Side-chain replacements in a minibinder against holo-[acyl-carrier-protein] synthase

The binder covered a patch of bacterial holo-[acyl-carrier-protein] synthase where aromatic and aliphatic side chains lay among arginines, on a surface built mostly from helices and a neighboring loop. The structures and binding effects described here, however reasonable they look, were all computed and never measured.

The target sequence: MILGMGSDLIDIRRIEKSIERHGDRFTARCFTQIEQQRSDARRNRAASYAKRFAAKEACAKALGTGIARGVFWREMGVVNLDGGKPTMELTGRAAEHLAGLTPDGMTARIHLTITDDYPLAQAFVIIEAV

The starting design, a 67-residue minibinder: MTREEENEELVEAILKANKTMSEDDFRDVLIAMYVYLDDDDAIIKLYNLMRSGNATAEKIREILESI

Modelled complex:
């Protein structure tokens, strides 16, 4: 059963400007520690942050939420499964909202794909109950 | 930057985004709100005001003063 889906397309150059203007205040406020560690290790740091930002936006759309309902960017973290496949780990209010969408006796699964082709970064999210 | 300078930057940015009604501008202003503000409720109020298209400097400052 599909609970929701979302996509997002981001201009990496806007993320470059946010990093330039705000520095670590931006990355620490908007990204998990795991996301920062991975993105800061990448040669193309801004593209890595942009893909992860697009993933958060896509996830919020798939949840049917946004900042107006108190779902915050640090609560939707990109992580990797065994074999390197990316997915989302939800915490706090985002996790509570997902639990509320998930029918009793079912388990939510998040499917994520991310890509970039400068200056664009893109993410797709599908949330299913199994 | 001082809190007063950050607040004035937010006022100007919200009013500009209110004129463009651009999703990219809304996102950039929301990032600045997260960076400058610690109050989640104020962020939600400012974001909703910005997206409404009805923001004024007085309304924005009223929310910022409530923090």
């Amino acid at each position: 059963m599909i609970l929701g889906m979302g996509s997002d397309l981001i201009d990496i150059r806007r993320i470059e400007k946010s990093i330039e203007r705000h520095g670590d205040r931006f990355t620490a406020r908007c990204f998990t520690q795991i996301e920062q560690q991975r993105s800061d290790a990448r040669r193309n740091r801004a593209a890595s942050y942009a893909k992860r930002f697009a993933a958060k936006e896509a996830c919020a759309k798939a949840l049917g939420t946004g900042i107006a309902r108190g779902v915050f960017w640090r609560e939707m973290g990109v992580v990797n499964l065994d074999g390197g496949k990316p997915t989302m780990e939800l915490t706090g209010r985002a996790a509570e909202h997902l639990a509320g969408l998930t029918p009793d006796g079912m388990t939510a699964r998040i499917h994520l794909t991310i890509t970039d082709d400068y200056p664009l970064a893109q993410a797709f999210v599908i949330i299913e109950a199994v | 930057m001082t809190r007063e300078e950050e607040n004035e930057e937010l006022v100007e940015a919200i009013l500009k985004a209110n004129k463009t009604m651009s999703e990219d501008d809304f996102r950039d202003v929301l990032i600045a709100m997260y960076v400058y503000l610690d109050d989640d409720d104020a962020i939600i109020k400012l974001y909703n005001l910005m997206r409404s298209g009805n923001a004024t400097a007085e309304k924005i400052r009223e929310i910022l003063e409530s923090i």

The binder's second helix laid L30, I31, Y34 and V35 across the target's nonpolar patch, which included F26, F53, I67, F72 and W73. Its third helix rested on the target loop running from I67 to F72. Around the edge, the binder's E6 and E9 paired with target R25 and R21, while its D24, D25 and D28 gathered at target R14. Each candidate carried one replacement and was compared with the parent, the best design up to that point.

The first candidate, I43E, was predicted to diminish binding. In the binder's third helix, I43 had only grazed target R29, and the glutamate made similarly faint contact with target F72. Contacts shifted elsewhere, with binder Y47 leaving target I67, but they offered no clear explanation.

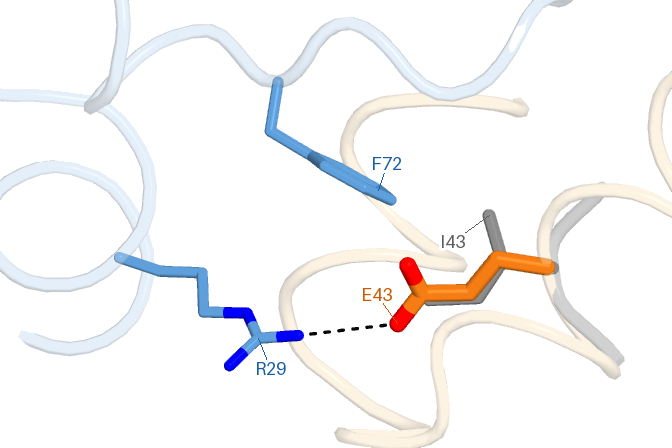
I43E is shown near target R29 and F72, with the old side chain in gray, the new one in orange and the target's residues in blue. Each close-up shows one of several predicted models, with close polar atoms joined by dashes; the text goes by what most predictions agree on, which may be fewer bonds.

L30Q left predicted affinity about where it was. Glutamine lay against target I67 and W73 just as leucine had, suggesting that this second-helix position did not need a fully nonpolar side chain.

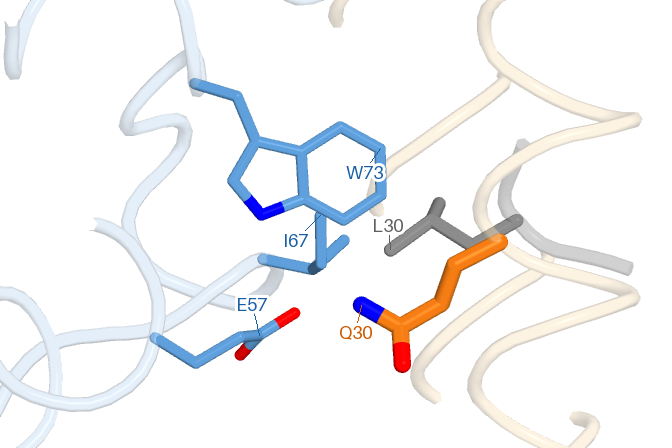
L30Q is shown with target E57, I67 and W73.

D24L was computed to be roughly neutral. Near the start of the second helix, the aspartate had both leaned on target R14 and formed a salt bridge with it, whereas leucine could only lean. Binder D25 and D28 still paired with that arginine, which may have made the lost charge dispensable.

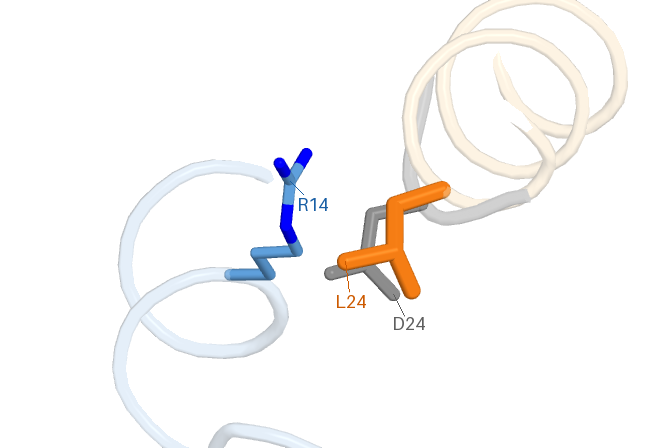
D24L is shown beside target R14.

With V35L, predicted affinity decreased. The binder's valine had nestled against target H22, R25 and F26, with a backbone hydrogen bond to R25. Leucine kept all of this and also reached target R29. The extra contact brought no benefit, perhaps because the site suited a shorter side chain.

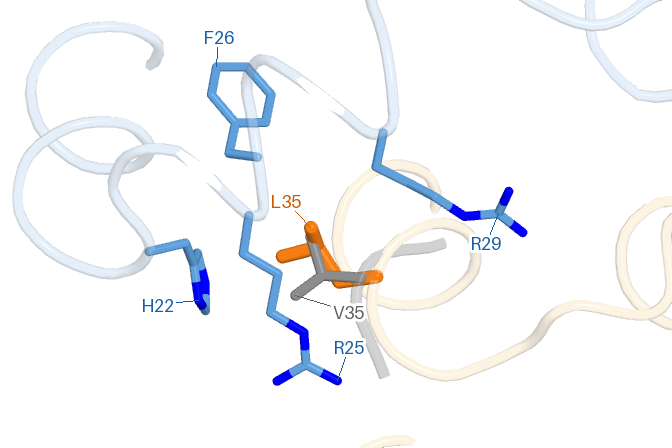
V35L is shown among target H22, R25, F26 and R29.

L37W was computed to be strongly unfavorable. This residue, in the loop after the binder's second helix, made a backbone hydrogen bond to target R29 both before and after the replacement. The direct contacts therefore did not account for the drop. One possibility is that the bulky ring disturbed how the binder's own helices fitted together.

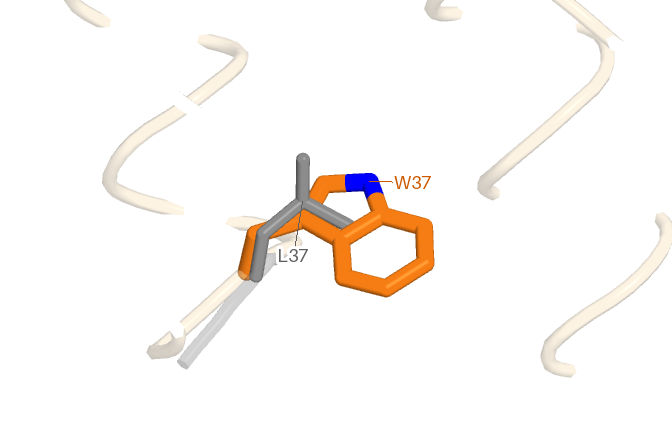
L37W is shown with no target residue near enough to be drawn.

Y34E was predicted to diminish binding sharply. The binder's tyrosine had sat among target R29, I67, F72 and W73, with a backbone hydrogen bond to R29. With glutamate, the complex could not be modelled reliably, so there were no new contacts to interpret. Removing a broad ring and placing a charge in largely nonpolar surroundings was the likely cost.

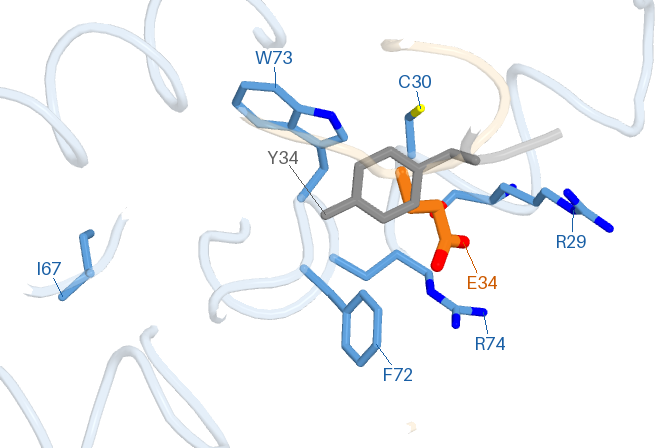
Y34E is shown with target residues including R29, I67, F72 and W73.

D24E made no appreciable difference to predicted binding. The longer acid preserved both the packing and the salt bridge with target R14, a pairing that flexible side chains can often make at more than one length.

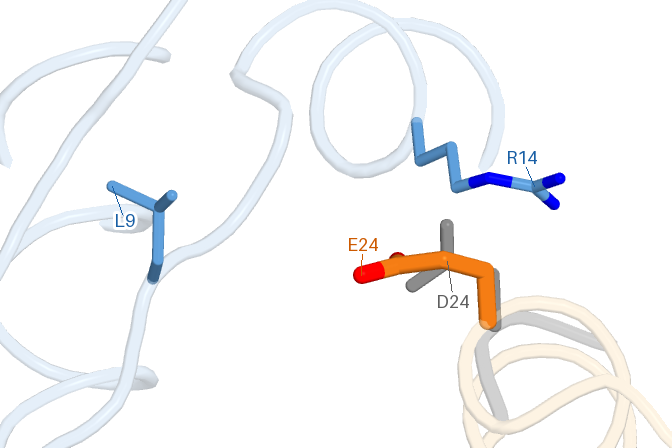
D24E is shown next to target L9 and R14.

For A57P, predicted affinity was essentially unchanged. Neither alanine nor proline at this position in the binder's fourth helix had a lasting contact with the target. Proline often disrupts helices, but any such effect here did not register in the outcome.

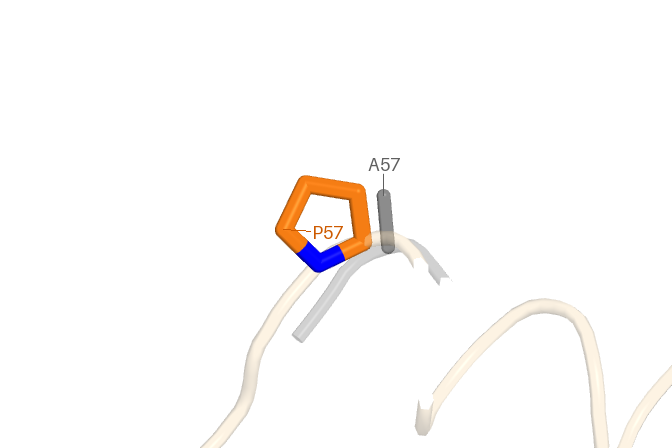
A57P is shown with no target residue close enough to appear.

The I44V candidate was computed to be neither favorable nor unfavorable. From the third helix, valine touched target A68 as isoleucine had, so the missing methyl group seemed to matter little.

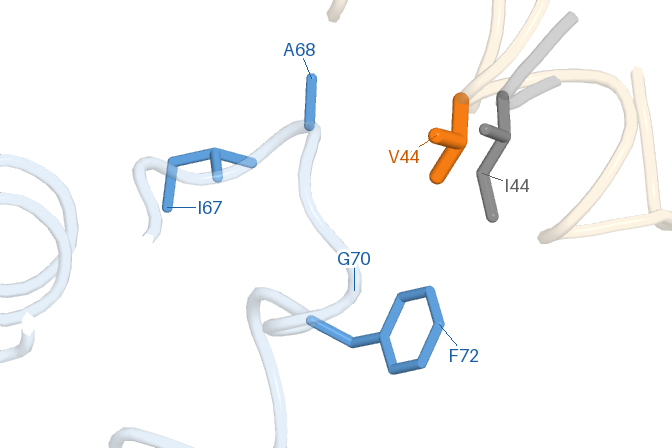
I44V is shown by target I67, A68, G70 and F72.

Predicted affinity decreased steeply with V35E. Glutamate retained the backbone hydrogen bond to target R25 and gained a hydrogen bond to target H22, but gave up valine's packing against R25 and F26. Nearby, binder L30 lost target I67 and binder I31 lost target W73. The new polar bond was apparently poor compensation for that nonpolar contact. Together with V35L, this pointed to a site suited to a small hydrophobic residue.

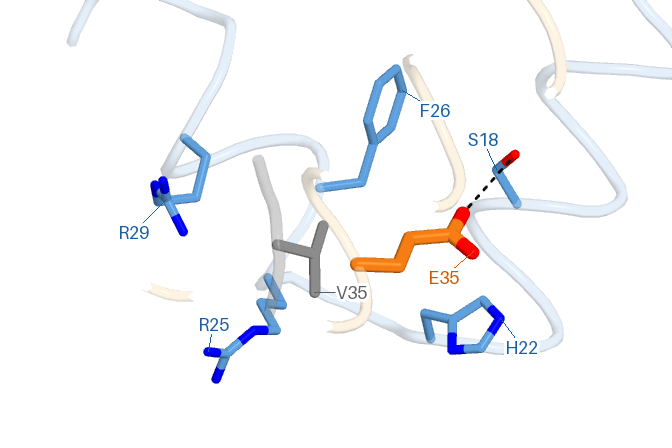
V35E is shown with target S18, H22, R25, F26 and R29.

I31L was computed to be unfavorable. Both residues packed from the second helix against target F26, F53 and W73, so the partners alone did not explain the result. Isoleucine branches closer to the backbone than leucine, and that shape may have fitted better among the rings.

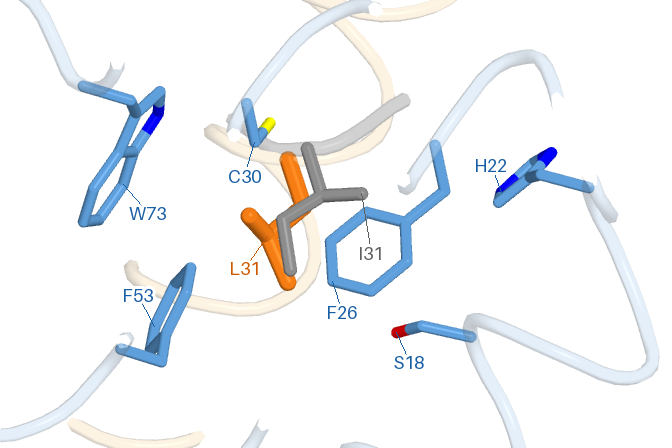
I31L is shown among target residues including F26, F53 and W73.

I31F was predicted to diminish binding. Phenylalanine kept target F26 and F53 and reached I15 and S18, but lost isoleucine's contact with W73. Binder Y34 also parted from target F72, and binder D25 lost its salt bridge to target R14. With both leucine and phenylalanine falling short, this pocket seemed to select for shape as well as hydrophobicity.

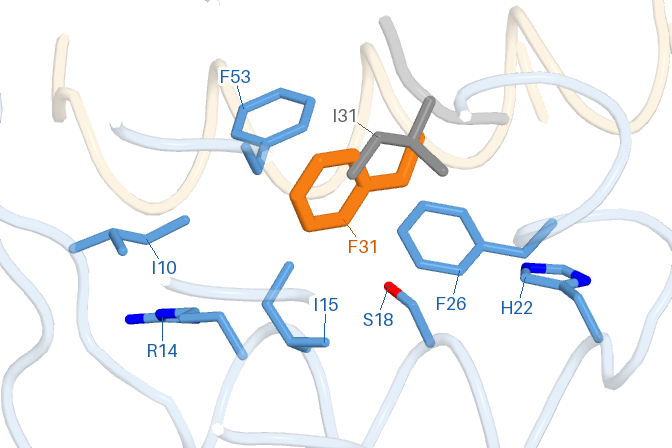
I31F is shown with target residues including I15, S18, F26 and F53.

D24Y had little effect on predicted affinity. Tyrosine still rested on target R14, but exchanged the salt bridge for a hydrogen bond to the backbone of target L9. Acidic, aliphatic and aromatic residues had now performed alike here, suggesting a permissive position at the rim.

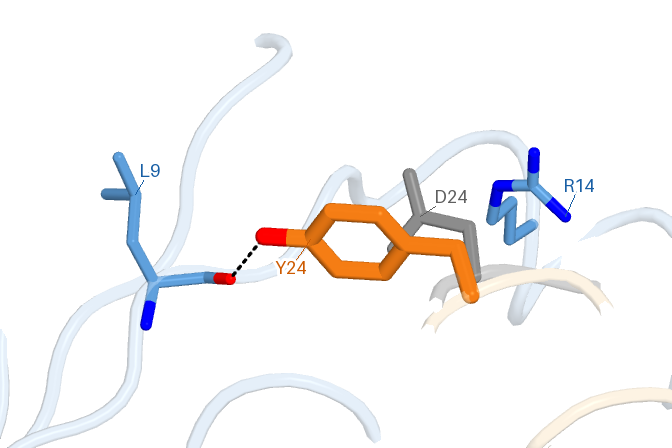
D24Y is shown near target L9 and R14.

L30A was predicted to boost binding, and this candidate became the parent. Alanine kept leucine's contact with target W73 and gave up the one with I67. Meanwhile binder I31 gained contact with target S18, binder Y34 with target C30, and binder I44 with target G70. A smaller side chain may have let the helices settle more comfortably on the target. That reading also fitted L30Q, which changed polarity while keeping similar bulk and made no predicted gain.

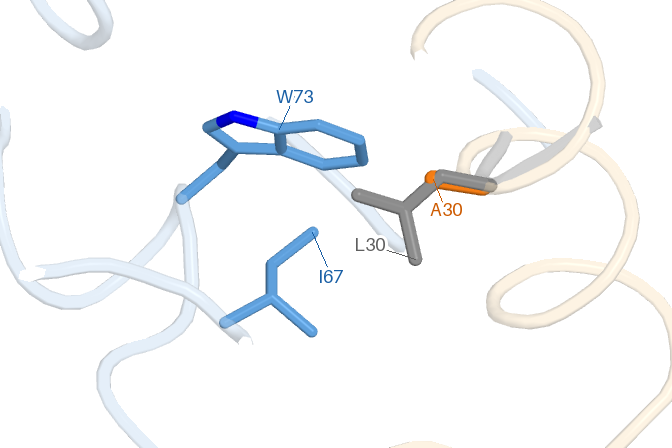
L30A is shown beside target I67 and W73.

With Y34F, predicted affinity increased, and the new parent carried L30A/Y34F. Phenylalanine retained the backbone hydrogen bond to target R29 and the packing against R29, I67, F72 and W73, though not the contact with C30. The replacement removed only a hydroxyl group. Burying a hydroxyl without a hydrogen-bond partner costs energy, so a plain ring probably suited this nonpolar hollow better, consistent with the result for glutamate.

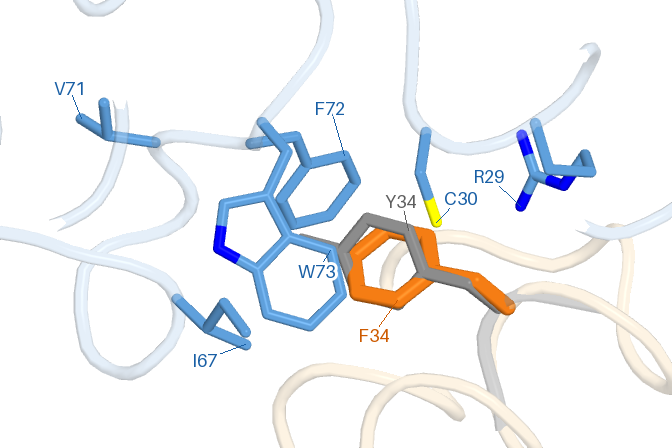
Y34F is shown with target residues including R29, C30, I67, F72 and W73.

Y47T was computed to be unfavorable. In the parent, this third-helix tyrosine spanned target I67 and A68, while threonine reached only I67. Binder R27 also stopped packing against target E57. The short side chain likely covered too little of the target's loop.

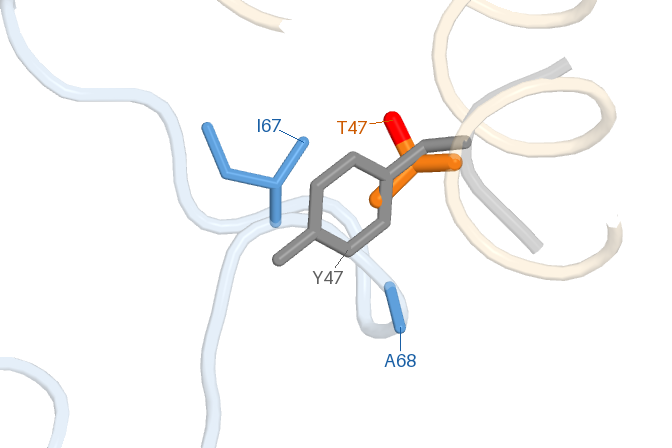
Y47T is shown against target I67 and A68.

Predicted binding held steady with E8Q. This first-helix position had no persistent contact with the target as either glutamate or glutamine, so its charge appeared unimportant to the interface.

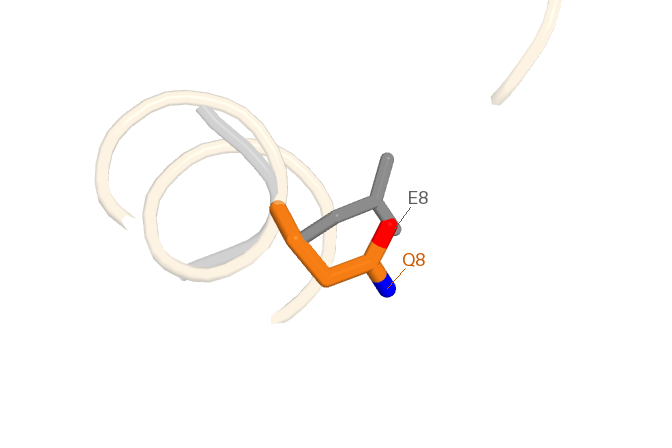
E8Q is shown with no target residue within drawing range.

F34M was predicted to diminish binding severely. Methionine kept the backbone hydrogen bond to target R29 and the contacts with F72 and W73, but traded packing on R29 and I67 for C30 and F53. Farther off, salt bridges from binder D24 to target R14 and from binder R27 to target E57 were lost. A flexible hydrophobic chain seemed unable to stand in for a flat ring, and the variants at this position together argued for an aromatic residue.

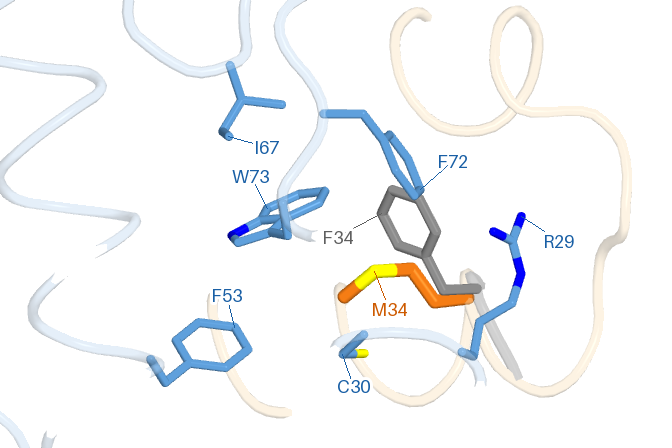
F34M is shown among target R29, C30, F53, I67, F72 and W73.

N48R was computed to be about neutral. Like asparagine, arginine reached from the third helix to touch target A68 and hydrogen-bond to its backbone. Either side chain can donate such a bond, which may be why they were interchangeable.

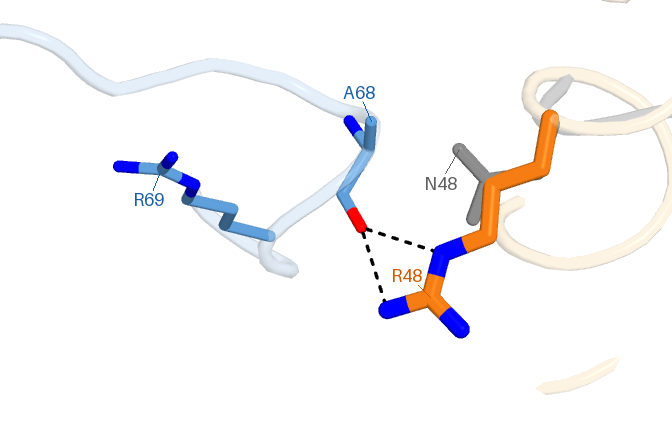
N48R is shown next to target A68 and R69.

The best design overall was L30A/Y34F. Its predicted affinity was far higher than that of the starting design, and its interface was modelled with confidence.

The final sequence: MTREEENEELVEAILKANKTMSEDDFRDVAIAMFVYLDDDDAIIKLYNLMRSGNATAEKIREILESI

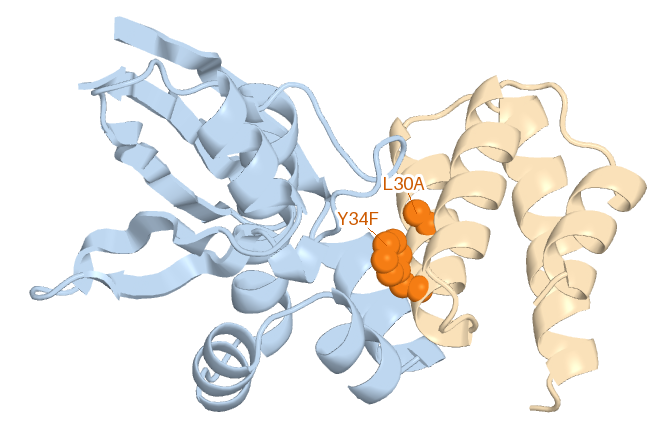
The whole final complex is shown with the target in pale blue, the binder in pale orange and the side chains of L30A and Y34F as orange spheres.

For this target, the predictions favored a closely fitted nonpolar face on the binder's second helix. Position 34 did best as phenylalanine, set among target R29, I67, F72 and W73. Position 31 favored isoleucine against target F26, F53 and W73, position 35 favored valine against target H22, R25 and F26, and position 30 favored a small alanine beside target W73. In the third helix, tyrosine at 47 was preferred to threonine for covering target I67 and A68. Binder positions 8, 24, 44, 48 and 57 tolerated the replacements tried. Salt bridges lined the rim, although the one from position 24 appeared expendable and the others were not directly tested.

The predictions weighed most heavily against glutamate at 34 or 35, methionine at 34 and tryptophan at 37. They also disfavored leucine at 31 or 35, phenylalanine at 31 and glutamate at 43. Both predicted gains came from trimming a side chain at the center of the interface while keeping its contact with target W73.